The binder covered part of a β-sheet in TsaE, a tRNA threonylcarbamoyladenosine biosynthesis protein from a Rhodobacterales bacterium. This surface ran from the target's N-terminal strand to a patch rich in lysine and arginine.

Target sequence: MTLISEKFLFKNQNSSDVALIAQRLSKVLEIGDILLLKGPVGAGKSFFARCIINEFFKKFKIYEDIPSPSFSLIQTYDNIKPKFCHVDLYRMSFSSELEEIGLDNIYENFVTIIEWPERLGTKKPSRYIKIRFMYDKNINDERHLKINLIGIESKKIFKWLQDLKKL

Starting minibinder, 78 residues: MKEVYIEVKNLETGEIVKARPGDQREEVYELLKGPYRLTIYGPVSEEALDALEDADTDEEHKAAVDELLRQLEEAAKQ

The predicted pose of the binder on its target:
Amino acid sequence: MTLISEKFLFKNQNSSDVALIAQRLSKVLEIGDILLLKGPVGAGKSFFARCIINEFFKKFKIYEDIPSPSFSLIQTYDNIKPKFCHVDLYRMSFSSELEEIGLDNIYENFVTIIEWPERLGTKKPSRYIKIRFMYDKNINDERHLKINLIGIESKKIFKWLQDLKKL
Amino acid sequence: MKEVYIEVKNLETGEIVKARPGDQREEVYELLKGPYRLTIYGPVSEEALDALEDADTDEEHKAAVDELLRQLEEAAKQ
């Protein structure tokens, strides 16, 4: 199991910086990869998820708005490759809803993006990329990103993170 | 008999320090002050992983690693 240090916190990331991080990550994500997005409302989690998926919508010439899991907890994107599943646990009412979603099957068959991963409980995966968004209300629509790689063996994902630290 | 330990890599120099539960930890603590990669060989709790992932200060990183090594020691006794 491998964790990357947070001493190189990515500070003062505006929306363009966040979009670039997402764009570069989209190039290395594969089925079975799981992304956990943590942080308060408005910190940029949904924007980051949409930036990733939008890269594939562009690649596959899909010119529609990207649907969101705001009511259903889950949105799948089967019209792109790899297939994506975006899960937003903010509105989860009962833990039994996690069992109905079938997360174990989703983890195996999709690139999975989960907002509010604190609510996963026993369904938290053993391997993931975790991004913690922290914003400073005093600094003009900027946020800080803390990135952890847990159980990741992908050399492409390691290189993505190392290349970000060089910027 | 299974061996439990952590490896801590300095991401600026490439230096690697291996630490078992009973080892002196001063070299590890120094590495935790900069950018590092930590690899865990053995079972640890979700709470211990969360503490490491969420650590911000040097003391929090140190405390998180101490707890990892404590849990690895317990696992080795089984």

At the start, the binder's second helix and the following loop set D50, E53, D54 and D56 against target K38, K124, K130, R132 and K146. Binder R37, on the third strand, rested on target I4 and F158. All structures were computed, and every statement about binding came from a prediction of the interface, not from a measurement. Each mutant was made from and compared with the template, the best design up to that point. Residues below are the binder's unless assigned to the target.

L11→E left predicted binding about the same. The loop leucine had only grazed target K165. Glutamate lay against target F8 and made a backbone hydrogen bond with target K165, but its charge came close to target E6, which may have cancelled any gain. It was not kept.

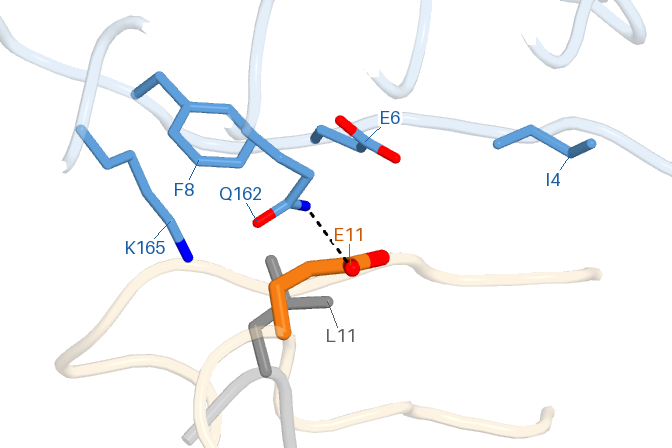
L11→E, with the old side chain in gray, the new one in orange, and target I4, E6, F8, Q162 and K165 in blue. Only one of the repeated predictions is pictured each time, with dashes for its possible hydrogen bonds; some don't hold up in repeat predictions, and the text doesn't count them.

L49→M, in the second helix, was neutral in the calculation. Leucine had made no consistent contact, whereas methionine reached target L3. That added nonpolar contact apparently counted for little, and leucine stayed.

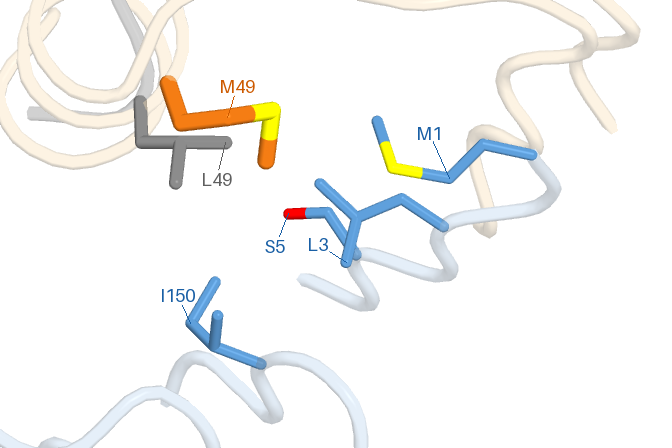
L49→M beside target M1, L3, S5 and I150.

T39→I made predicted binding far stronger and gave a new template. This third-strand threonine had brushed target T2, and isoleucine only skimmed target T2, L3 and I4. The firmer gains lay elsewhere: K33 formed a backbone hydrogen bond with target K7, while Y36 and L38 settled against target E6 and S5, respectively. Isoleucine suits β-strands, so it may have helped seat the whole segment along the target's N-terminal strand.

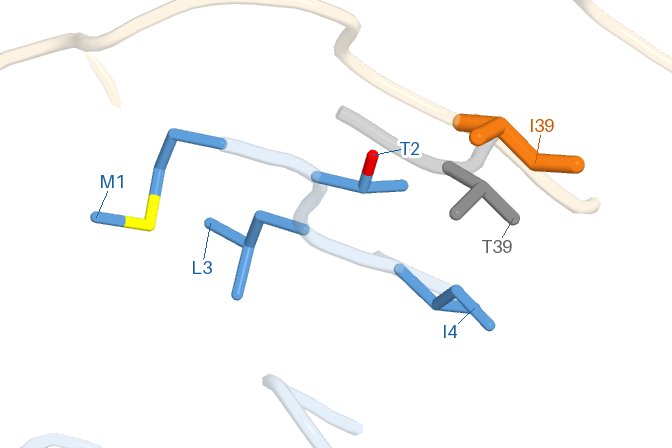
T39→I with target M1, T2, L3 and I4.

R37→Y + E53→A was disfavored by the calculation and dropped. Tyrosine traded arginine's salt bridge with target E6 for contact with target S5, F8 and F158, and the neighboring backbone pairing shifted. Alanine lost glutamate's hydrogen bond to target Y128, its salt bridge with target K130 and its packing against the sheet. Either mutation could have been responsible.

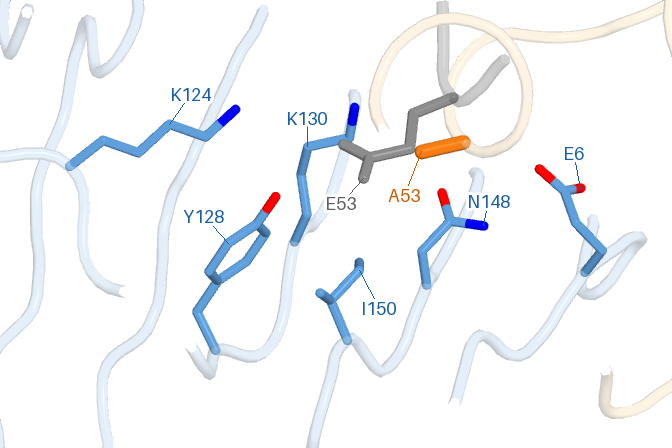
E53→A with target Y128, K130, N148 and I150.

I40→N was predicted to be very harmful and was rejected. In the template, this third-strand isoleucine lay against target L3 and paired with its backbone. The mutant could not be placed reliably on the target, leaving its contacts unknown. Asparagine is polar and a poor strand former, so it plausibly upset both packing and pairing.

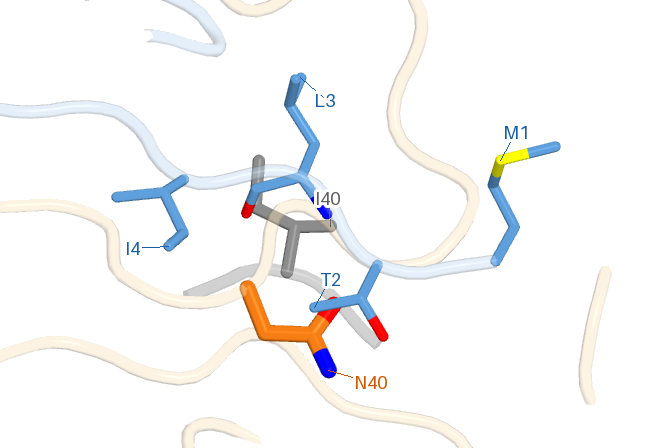
I40→N laid onto the template's pose, with target M1, T2, L3 and I4.

With D50→E, expected affinity hardly moved, and aspartate was retained. Either acid formed a salt bridge from the second helix to target K124, whose flexible side chain could presumably accommodate both lengths.

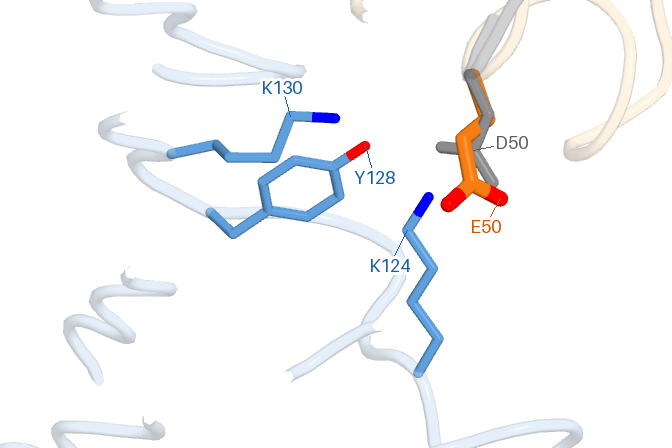
D50→E near target K124, Y128 and K130.

A55→V was predicted to be harmless but offered no advantage, so it was not adopted. This loop position kept its backbone hydrogen bond with target K146. Its neighbor D56 lost a salt bridge to the same lysine, suggesting that the bridge was dispensable.

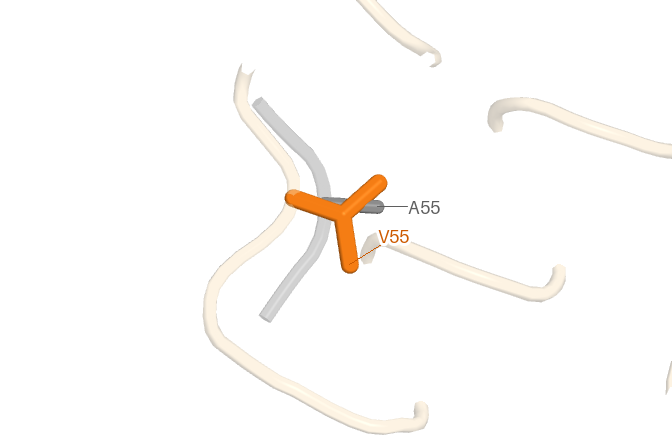
A55→V, with no target residue near enough to be drawn.

Predicted binding was far weaker with L38→D + E46→D, and the template stood. L38 had paired with the backbone of target S5 and rested against that residue, while E46, in the second helix, had scarcely reached target K124. The mutant had no dependable modelled placement. A charged, poor strand former within the paired strand seemed the likelier cause, though neither mutation was tested alone.

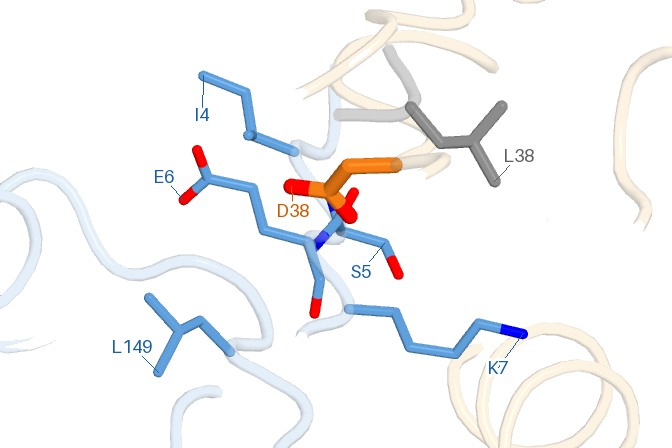
L38→D superimposed on the template's pose, with target I4, S5, E6, K7 and L149.

D56→Q was expected to reduce affinity and was discarded. The loop aspartate had formed salt bridges with target R132 and K146, whereas neutral glutamine made only glancing contact with that arginine. Since the lysine bridge had been lost earlier without apparent cost, the arginine bridge probably mattered more.

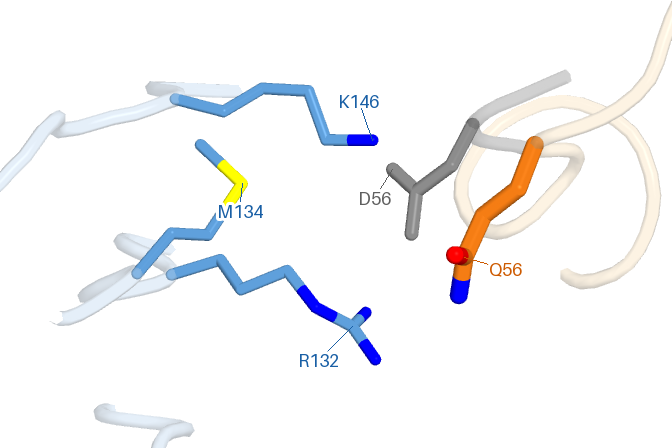
D56→Q facing target R132, M134 and K146.

The calculation favored N10→D + E27→K, which became the template. Neither position, in the first strand and first helix respectively, held a lasting contact with the target before or after. The contacts therefore did not explain the gain, and neither mutation could be credited separately.

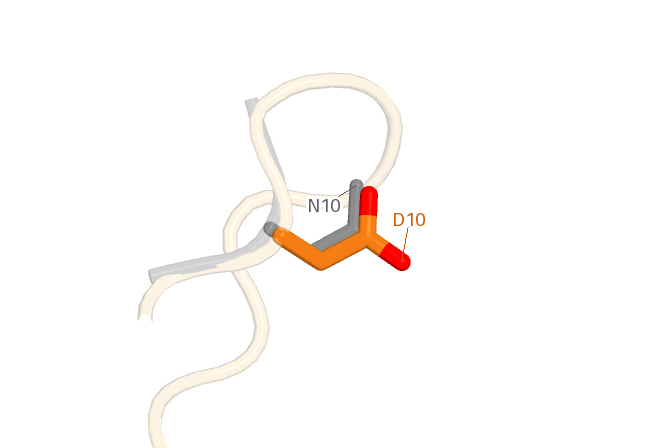
N10→D, with no target residue within drawing range.

P35→D was predicted to be helpful and was carried forward. The loop proline had lightly touched target K7, F8 and L9. Aspartate sat against target F8, hydrogen-bonded to the backbone of target L9 and formed a salt bridge with target K165. L11 also gained contact with target F158, and G34 a backbone hydrogen bond with target K7. A polar side chain may have fastened this end of the paired strands in a way proline could not.

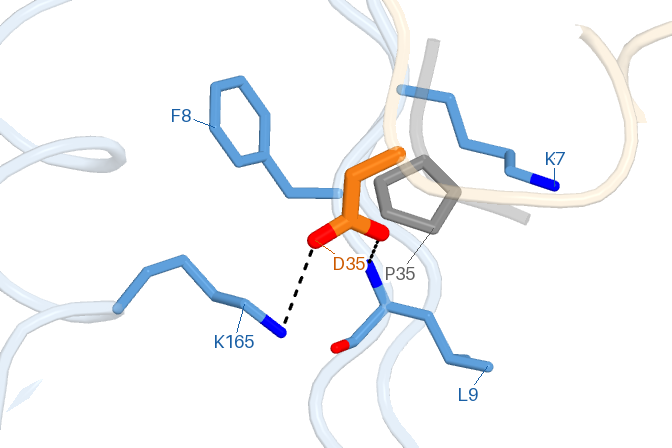
P35→D among target K7, F8, L9 and K165.

D35→L + E53→D weakened predicted binding and was not kept. Leucine lay against target F8 and L9 but could supply neither the hydrogen bond nor the salt bridge. The shorter acid at position 53 kept its bridge to target K130 and gained a hydrogen bond to target N148, yet no longer reached target Y128 or I150. The cost could have arisen at either site.

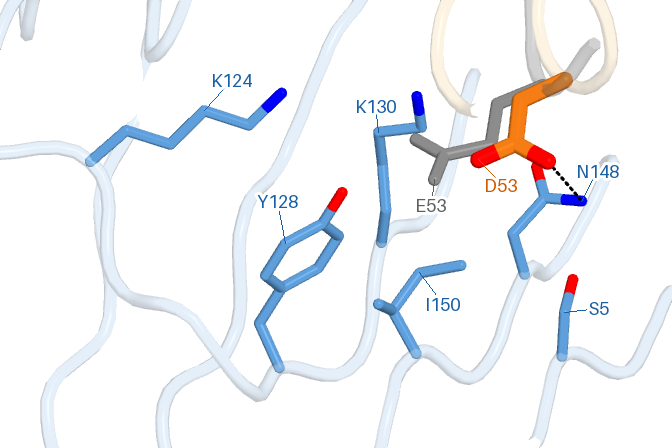
E53→D with target Y128, K130, N148 and I150.

Y36→G + Y41→E, both in the third strand, was expected to reduce affinity greatly and was rejected. Glycine preserved backbone pairing with target K7 but lost tyrosine's packing across target S5, E6 and K7. Glutamate stayed against target T2 and added a hydrogen bond to it. L11, K33 and L38 lost contacts too. A flexible glycine may have loosened the strand, although its effect was not isolated.

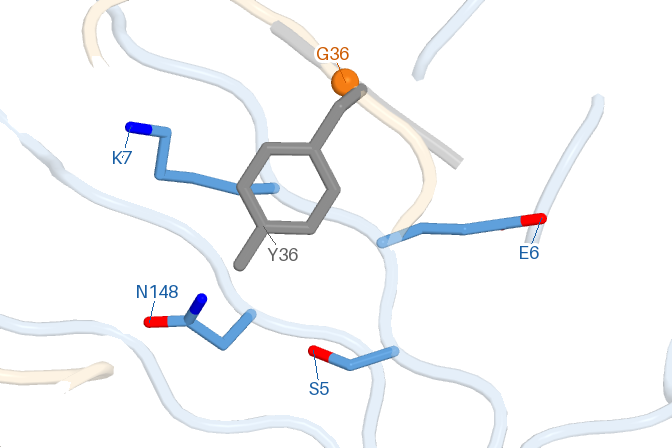
Y36→G alongside target S5, E6, K7 and N148.

R37→E + E53→Q made little difference to predicted binding, so the template remained. E37 still lay against target I4 and E6, although like charges replaced the salt bridge. Q53 hydrogen-bonded to target Y128 and K130 and kept contact with target N148 and I150. Unless the mutations offset each other, reach and hydrogen bonding seemed to matter more than charge at position 53, and the bridge at position 37 seemed expendable.

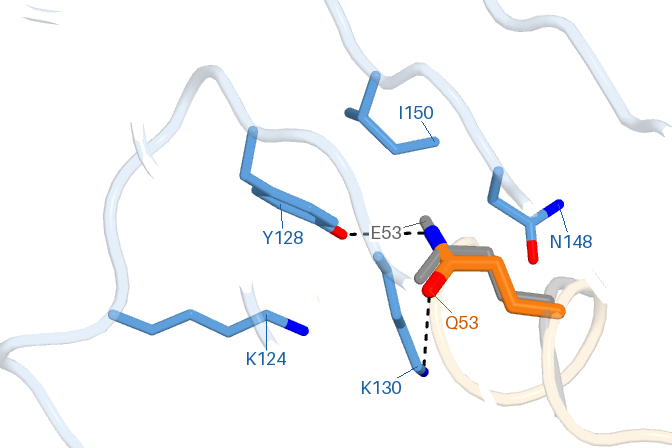
E53→Q with target K124, Y128, K130, N148 and I150.

D35→Q was predicted to be harmless, without displacing the template. Glutamine gave up the salt bridge with target K165 but rested on target F8 and L9 and kept the hydrogen bond to the latter's backbone. That bond, which proline and leucine both lacked, was plausibly the useful feature here.

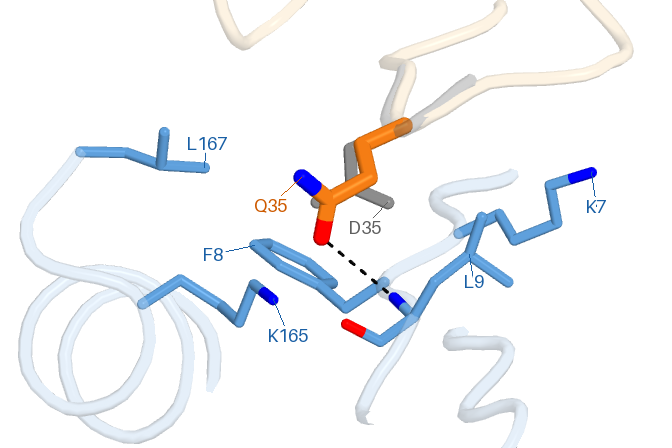
D35→Q near target K7, F8, L9, K165 and L167.

The best design carried N10→D + E27→K + P35→D + T39→I. Its predicted binding was far stronger than the starting design's, and its interface was modelled with confidence.

Final sequence: MKEVYIEVKDLETGEIVKARPGDQREKVYELLKGDYRLIIYGPVSEEALDALEDADTDEEHKAAVDELLRQLEEAAKQ

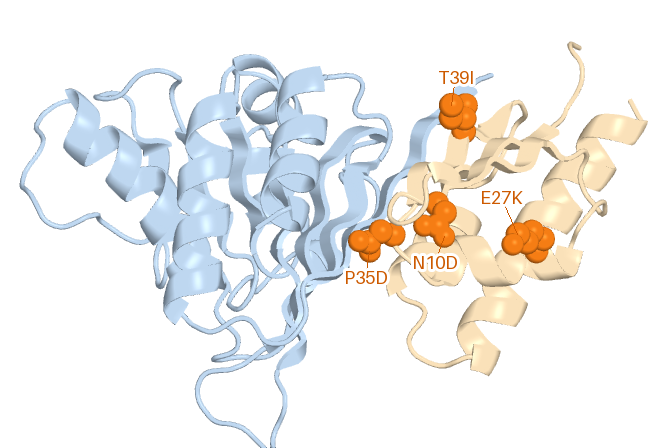
The whole final complex, with the target in pale blue, the binder in pale orange and the side chains that differ from the start as orange spheres.

Overall, the predictions favored a binder strand paired with the target's N-terminal strand, with Y36, L38, I40 and G42 bonded to the backbones of target K7, S5, L3 and M1. They preferred bulky, strand-forming side chains there, notably isoleucine at position 39, and a hydrogen-bonding aspartate or glutamine at position 35. Across the basic patch, they appeared to favor a long polar side chain at position 53 and an acid at position 56 facing target R132. Either acid served at position 50, while D54, bridging to target K38 and K130, was never varied. The changes to avoid were asparagine at position 40 and loss of the charge at position 56, along with, on the evidence of double mutants only, glycine at 36, aspartate at 38 and a shortened side chain at 53.